The target is an acetyltransferase of the GNAT family from Anaeroplasma, possibly one domain of the full protein.

Target sequence: MIKHIKLNQDNLAFAIEVQREIFPYDDATKKYTEMVNGENDNNYFLVYNGDECIGVSGLAHYGADVEDGFLGWFGILPKYRRLGLGSEALRLLDETARDLGYRRMRVIFNTETGFPGAKTFLKVNGYTAESYQCPRDRVSLSGNYAILSRSLYNEPCEPWNNRNLHLTEEEK

The binder is a 114-residue nanobody, numbered sequentially along its chain rather than by an antibody scheme.

Starting design: QVQLVESGGGLVQAEGSLRLSCLVSGDTSSKSVLGWYRQAPGKQREFVARIASTGYKFYADSVRGRFTISKDNSKKTLYLQMGSLQPEDTAVYYCRLTPLTHYWGQGTQVTVSS

Predicted structure:
Amino acid sequence: MIKHIKLNQDNLAFAIEVQREIFPYDDATKKYTEMVNGENDNNYFLVYNGDECIGVSGLAHYGADVEDGFLGWFGILPKYRRLGLGSEALRLLDETARDLGYRRMRVIFNTETGFPGAKTFLKVNGYTAESYQCPRDRVSLSGNYAILSRSLYNEPCEPWNNRNLHLTEEEK
Amino acid sequence: QVQLVESGGGLVQAEGSLRLSCLVSGDTSSKSVLGWYRQAPGKQREFVARIASTGYKFYADSVRGRFTISKDNSKKTLYLQMGSLQPEDTAVYYCRLTPLTHYWGQGTQVTVSS
């Protein structure tokens, strides 16, 4: 049975190690530490299958768009990447997002530097892409981005429509 | 059938306090998420606060530190404690039950005079 363990002071160091193994060029240390210290409202988790940690998961929101849950960081450790575990973890994240009051799931994806397998995985799991070009967002000025989205309920998924995310250089 | 009945609104001077209540009746899931939204004249409805089924609380930046959301499951009641009220907090306040987005209460008017 796959479950979430929310990050806390006791598991923070371990979570950073797991995250770094999954994302060797994208360090979550600052954001994880801020959440554990109560300095942001994001939700970050270790993902367990029984007694074994298999990866990391998380949800963020931006500004006044509090019903839109953005995935990040979400990934499965290489040694556990086999049939169904990624999709099972995503289903668990959907349930967690509903419990937290989100209505839509979204992902920011860099189309030039992003890993194509991740985009394909999201599309297979029902996400629909739209381009992201916001003049006031520094990340959109430096590259090509997409937002992938899916509704958590039986309702249309409103497009992001280039609303500003206010991303920093470290979030791109 | 689910009903949401807001109460506790009124006229208050700036820097004052009010406590809003929302009585939830009917068949609801224990995983339901309850929240407060508000709508000022001529403006779009905006999020104020919500409390997740796990107890985790979310606040709009404009009210963080001034408003407190809570619930009492035995009384099936959602509360919004509003402190340090300002004229810009003037609005009709609505409670909402997620996932039932079509279930809005009739709202309760809060008017903050300067």
């Amino acid at each position: 049975m796959i479950k979430h363990i929310k990050l806390n002071q006791d598991n923070l160091a371990f979570a950073i190690e797991v995250q770094r193994e999954i994302f060797p060029y994208d360090d979550a240390t600052k954001k994880y530490t801020e959440m554990v210290n109560g300095e942001n409202d994001n939700n970050y988790f270790l993902v367990y299958n029984g007694d074994e940690c298999i990866g990391v998961s998380g949800l963020a929101h931006y500004g006044a768009d509090v019903e839109d849950g953005f995935l990040g960081w979400f990934g499965i450790l290489p040694k556990y990447r086999r049939l169904g575990l990624g999709s099972e973890a995503l289903r668990l994240l959907d349930e967690t997002a509903r419990d937290l009051g989100y209505r839509r799931m979204r992902v920011i994806f860099n189309t030039e530097t992003g890993f194509p397998g991740a985009k394909t995985f999201l599309k297979v799991n029902g996400y629909t892409a739209e381009s992201y070009q916001c003049p006031r967002d520094r990340v959109s000025l430096s590259g090509n981005y997409a937002i992938l989205s899916r509704s958590l309920y039986n309702e249309p998924c409103e497009p992001w429509n280039n609303r500003n995310l206010h991303l920093t250089e470290e979030e791109k | 059938q689910v009903q949401l009945v807001e109460s506790g609104g009124g006229l208050v001077q700036a820097e004052g306090s009010l406590r809003l209540s929302c009585l939830v009746s009917g068949d609801t899931s224990s995983k339901s998420v309850l929240g407060w939204y508000r709508q000022a004249p001529g403006k779009q409805r905006e999020f104020v606060a919500r409390i997740a089924s796990t107890g985790y609380k979310f606040y709009a930046d404009s009210v963080r530190g001034r408003f407190t959301i809570s619930k009492d499951n035995s009384k099936k009641t959602l509360y919004l404690q509003m402190g340090s009220l300002q004229p810009e907090d003037t609005a009709v306040y609505y409670c909402r039950l997620t996932p039932l987005t079509h279930y809005w209460g009739q709202g309760t008017q809060v008017t903050v005079s300067s």

The site on the target centres on a helix end at Asp99 and Leu100 and the following loop through Arg103, with Asp41, His61, Val66, Glu67 and Tyr153 in nearby loops. Every structure and outcome here is a model's prediction, untested by experiment. Mutations are always in the binder, and each mutant is compared with the best so far, called the working design.

## Mutant 1

Q: Does the binder bind the target better with P99G?

A: No, it is predicted to bind worse. Pro99 in CDR3 rests against target Tyr153, and its backbone hydrogen-bonds to target Arg103. With glycine, no reliable pose emerges. Losing the rigid ring may loosen this version of the loop.

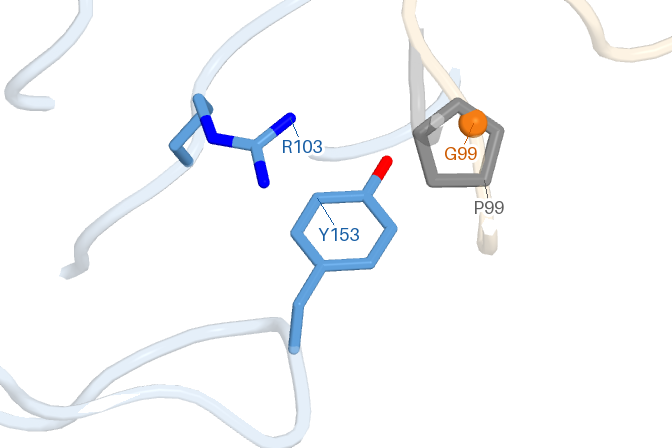
P99G beside target Arg103 and Tyr153, with the old side chain gray, the new one orange and target residues blue. Dashes in these pictures mark polar contacts in a single prediction; some don't hold up in repeat predictions, and the text doesn't count them.

## Mutant 2

Q: Would you keep R50S+Y56I or drop it?

A: Drop it; predicted binding suffers badly. In CDR2, Arg50 hydrogen-bonds to the backbone of target Val66 and Leu100 and lies against Gly101, while Tyr56 leans on target Leu100. The mutant's placement is uncertain. Serine is probably too short to span those backbone groups, though isoleucine may share the blame.

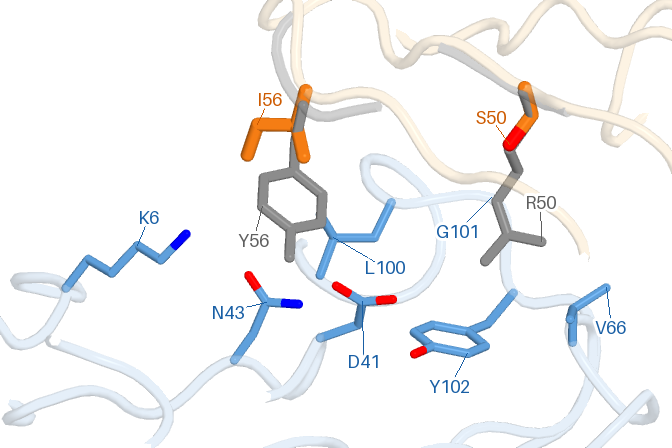
R50S+Y56I laid onto the earlier pose, near target Val66, Leu100 and Gly101.

## Mutant 3

Q: If the working design acquires R50P+R96Q, which way does binding move?

A: Sharply downward, the model predicts, with no dependable pose. Proline cannot donate Arg50's hydrogen bonds. In CDR3, glutamine removes Arg96's like-charge encounter with target Arg103, but also the charge needed for its salt bridge to target Glu67.

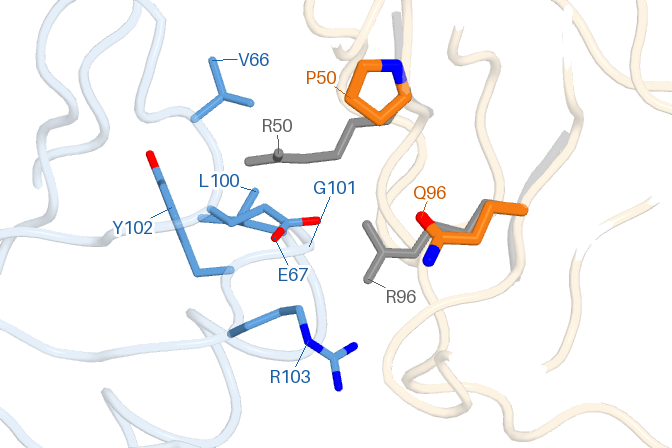
R50P+R96Q laid onto the earlier pose, near target Val66, Glu67, Leu100 and Arg103.

## Mutant 4

Q: How would you rate L100A+H102P?

A: Beneficial to predicted binding, and it becomes the working design. Neither of these CDR3 residues touches the target steadily beforehand. Afterwards, the backbone of Ala100 hydrogen-bonds to target Arg103, while Pro102 still makes no lasting contact. A smaller side chain and a stiffening proline may help the loop settle, but their contributions cannot be separated.

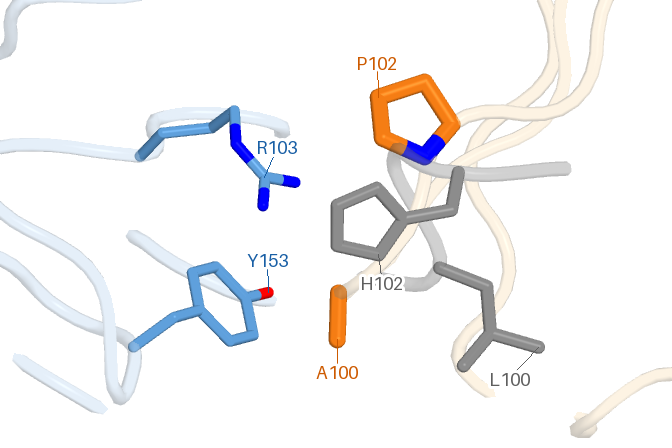
L100A+H102P with target Arg103 and Tyr153.

## Mutant 5

Q: Does K31Y+F58V improve binding?

A: No, the prediction is much worse, and the model cannot place the binder with confidence. Lys31 in CDR1 forms a salt bridge with target Asp99, which neutral tyrosine cannot replace. Phe58 in CDR2 covers target His61 and Leu100, and valine may fall short of them.

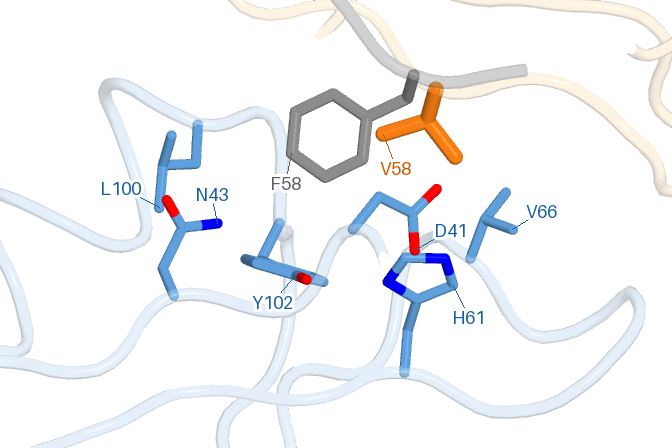
F58V near target His61, Val66 and Leu100.

## Mutant 6

Q: Is R50L+R96T one to keep or drop?

A: Drop it; computed binding falls steeply and the pose is uncertain. Leucine offers bulk but none of Arg50's hydrogen bonds to the target backbone, and threonine cannot form Arg96's salt bridge with target Glu67. Either loss could be responsible.

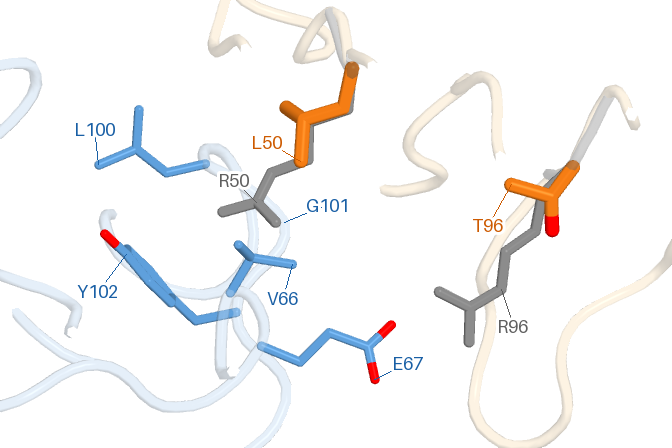
R50L+R96T laid onto the earlier pose, near target Val66, Glu67 and Leu100.

## Mutant 7

Q: Where would A52D+T101S take binding?

A: Far downward in the prediction, without a settled pose. Ala52 in CDR2 nestles against target Leu100, whereas Thr101 in CDR3 has no steady partner. Aspartate is the likelier culprit, since it would put a negative charge against a hydrophobic side chain and near target Asp99.

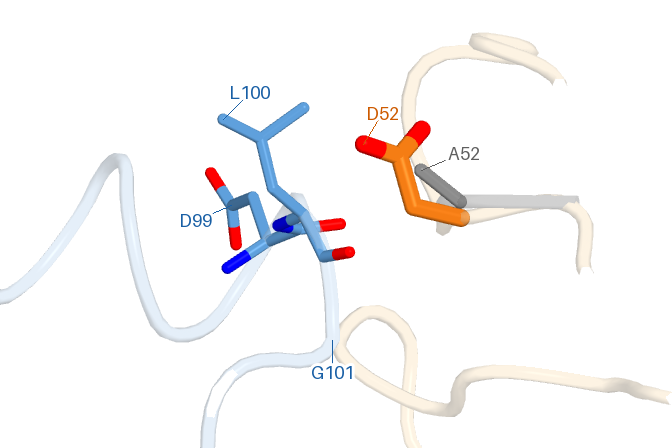
A52D laid onto the earlier pose, near target Asp99, Leu100 and Gly101.

## Mutant 8

Q: What rating does Y56L+Y59I earn?

A: Harmful to modelled binding. In CDR2, Tyr56 touches target Asn43 and Leu100, while leucine keeps only the Leu100 contact. Position 59 merely grazes target Asp41 as either residue. Tyrosine's longer reach and polar tip may suit this edge of the site, though an effect of Y59I is not excluded.

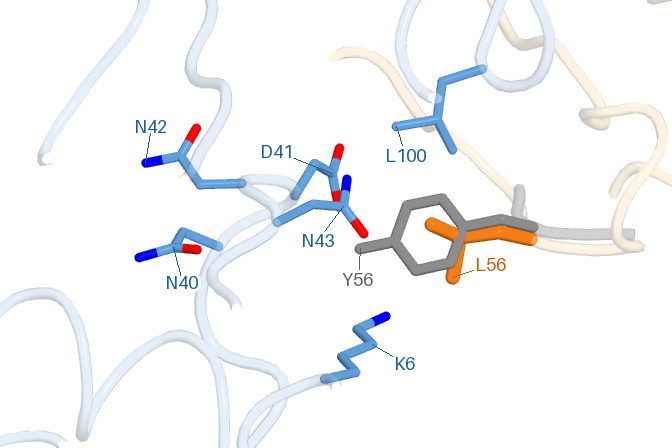
Y56L near target Asp41, Asn43 and Leu100.

## Mutant 9

Q: Is binding better with R50Y+A100S?

A: No, it is expected to be far worse, and no convincing pose appears. Tyrosine's stiff ring and single hydroxyl probably cannot reproduce Arg50's bonds to target Val66 and Leu100. Binder Ala100 bonds to target Arg103 through its backbone, which serine could in principle preserve.

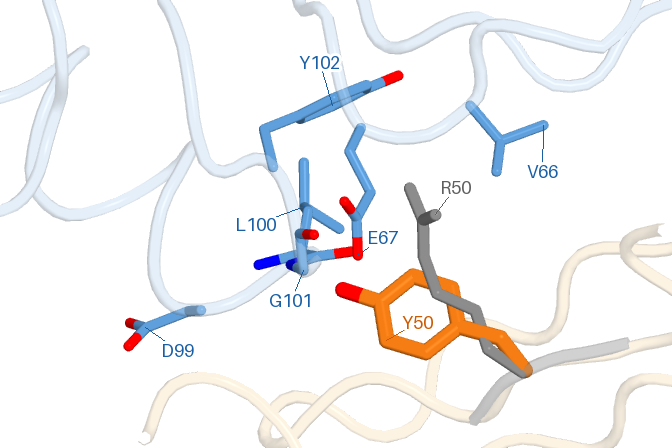
R50Y laid onto the earlier pose, near target Val66, Leu100 and Gly101.

## Mutant 10

Q: Would you keep V33Y+T54S?

A: Drop it; predicted binding suffers greatly and the placement is unreliable. Val33 in CDR1 sits against target Gly101, where the lack of a side chain allows a close approach. Tyrosine may simply not fit. Thr54 in CDR2 only brushes target Asp99 and Leu100, so serine seems the milder change.

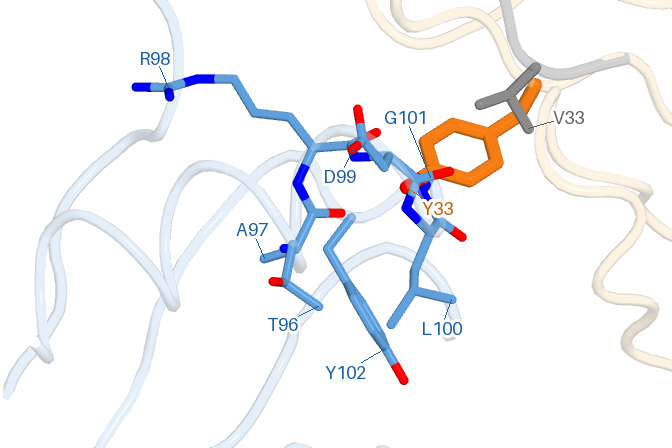
V33Y laid onto the earlier pose, near target Asp99, Leu100 and Gly101.

## Mutant 11

Q: Suppose the working design gains S53T+F58L; which way does binding go?

A: Upward, by prediction, so both CDR2 mutations are carried forward. Thr53 keeps the backbone-to-backbone hydrogen bond that Ser53 makes with target Asp99. Position 58 trades target His61 and Leu100 for Asp41, His61 and Val66. Flexible leucine may fit among these loops better than a flat ring, although threonine could also contribute.

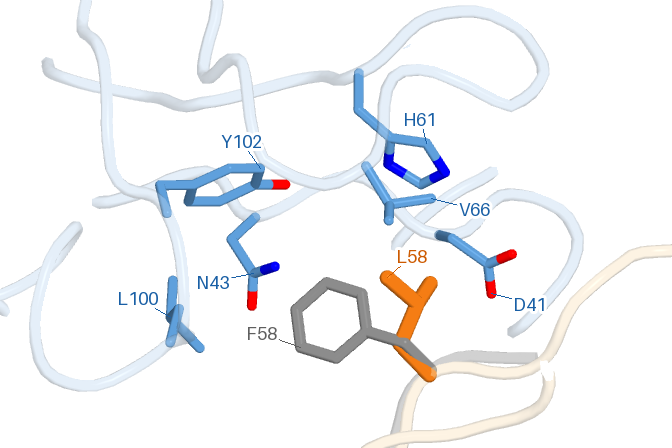
F58L among target Asp41, His61, Val66 and Leu100.

## Mutant 12

Q: How does V33D+A100G rate?

A: Very harmful to predicted binding, leaving no trustworthy pose. Val33 contacts target Asp99 and Gly101, so aspartate would bring two negative charges together. Binder Ala100 now touches target Tyr153 besides bonding to Arg103, and glycine removes its methyl group and may slacken the loop.

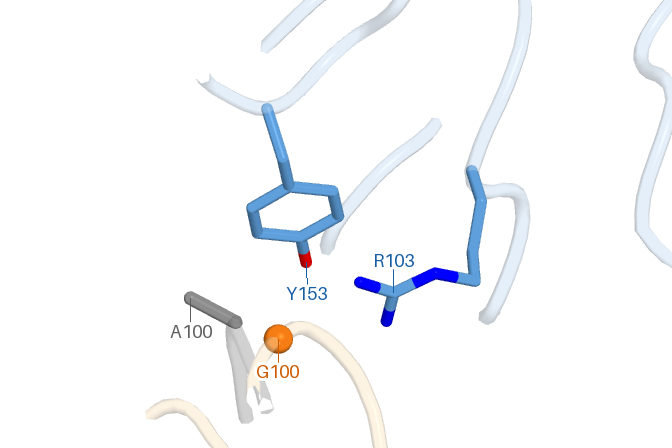
A100G laid onto the earlier pose, near target Arg103 and Tyr153.

## Mutant 13

Q: Does the current working design bind better with P99G?

A: Yes, it is predicted to bind better, and the mutation stays. Gly99 retains the backbone hydrogen bond to target Arg103. Binder Thr98 gains a hydrogen bond to that arginine, while Ala100 loses its own. That exchange alone does not explain the gain. The same mutation fares worse in the starting design, so its value depends on context; perhaps Ala100 and Pro102 now let the loop use glycine's flexibility.

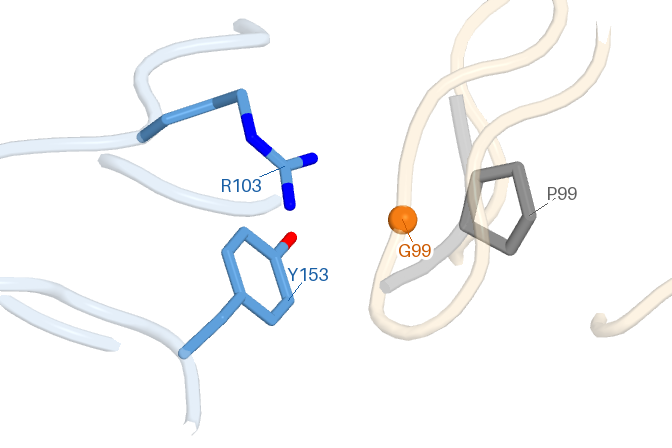
P99G with target Arg103 and Tyr153.

## Mutant 14

Q: Keep or drop R50L+L58Q?

A: Drop it; modelled binding deteriorates severely and the pose is unresolved. Leucine again removes Arg50's hydrogen bonds to the target backbone. Glutamine puts a polar amide where Leu58 meets target Asp41, His61 and Val66, which may add to the cost.

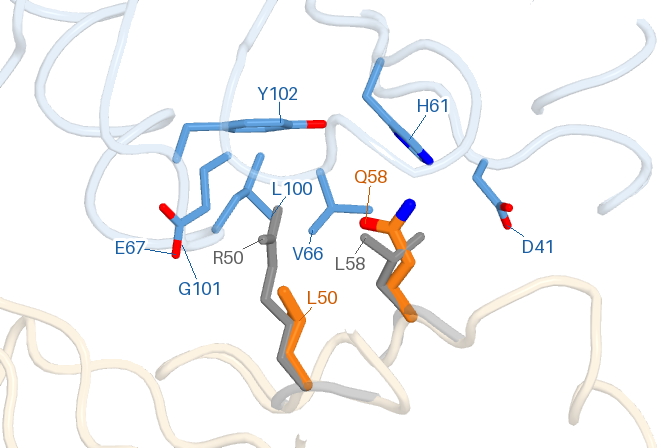
R50L+L58Q laid onto the earlier pose, near target Asp41, His61, Val66 and Leu100.

## Mutant 15

Q: In which direction would V33L+L58I move binding?

A: Steeply downward, the model suggests, with no secure placement. Val33 fits against target Asp99, Leu100 and Gly101, where leucine's extra carbon may crowd. Isoleucine branches closer to the backbone than Leu58 and may fit poorly against target His61 and Val66. Both mutations remain hydrophobic, so shape probably matters.

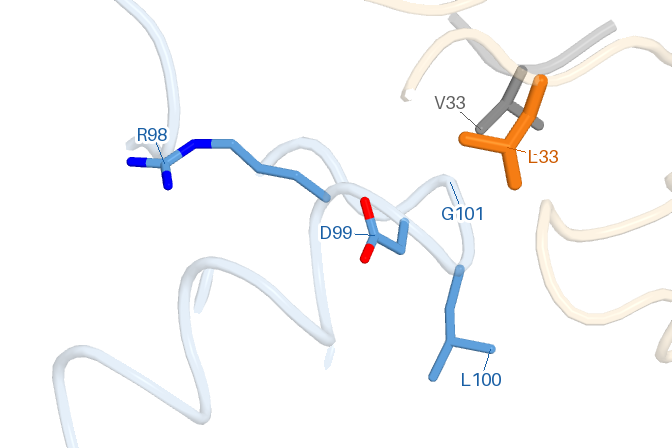
V33L near target Asp99, Leu100 and Gly101.

## What this target wants

The best design is mutant 13, carrying S53T+F58L+P99G+L100A+H102P. Its predicted binding is far better than the starting design's, and its interface is modelled with confidence.

Final design: QVQLVESGGGLVQAEGSLRLSCLVSGDTSSKSVLGWYRQAPGKQREFVARIATTGYKLYADSVRGRFTISKDNSKKTLYLQMGSLQPEDTAVYYCRLTGATPYWGQGTQVTVSS

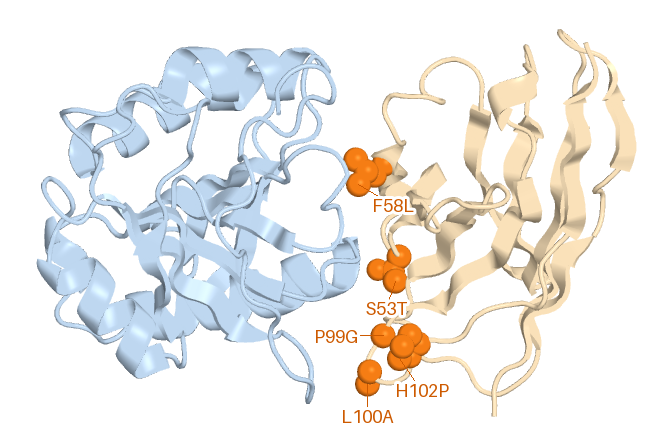
The final complex, with the target pale blue, the binder pale orange and the side chains that differ from the start as orange spheres.

Around the target's helix end, the predictions favor binder Arg50 for backbone hydrogen bonds, with small, nonpolar Val33 and Ala52 alongside. They favor Tyr56, which here touches target Leu100 and bonds to the backbone of Asp41, and Leu58 against target His61 and Val66. In CDR3, they favor Gly99 in the company of Ala100 and Pro102, with Thr98 and Gly99 bonding to target Arg103 and Ala100 resting on Tyr153.

Positive binder residues meet the target's acids: Lys31 with Asp99, Arg96 with Glu67, and Arg64 with Asp41. Framework Tyr37 and Phe47 add contacts to target Glu67 and Val66, though these two and Arg64 are never varied.

The predictions argue against replacing Arg50, removing the charge at 31 or 96, adding bulk at 33, placing acids at 33 or 52, or using valine, isoleucine or glutamine at 58. Each warning comes from double mutants, so the blame on any single position remains an inference.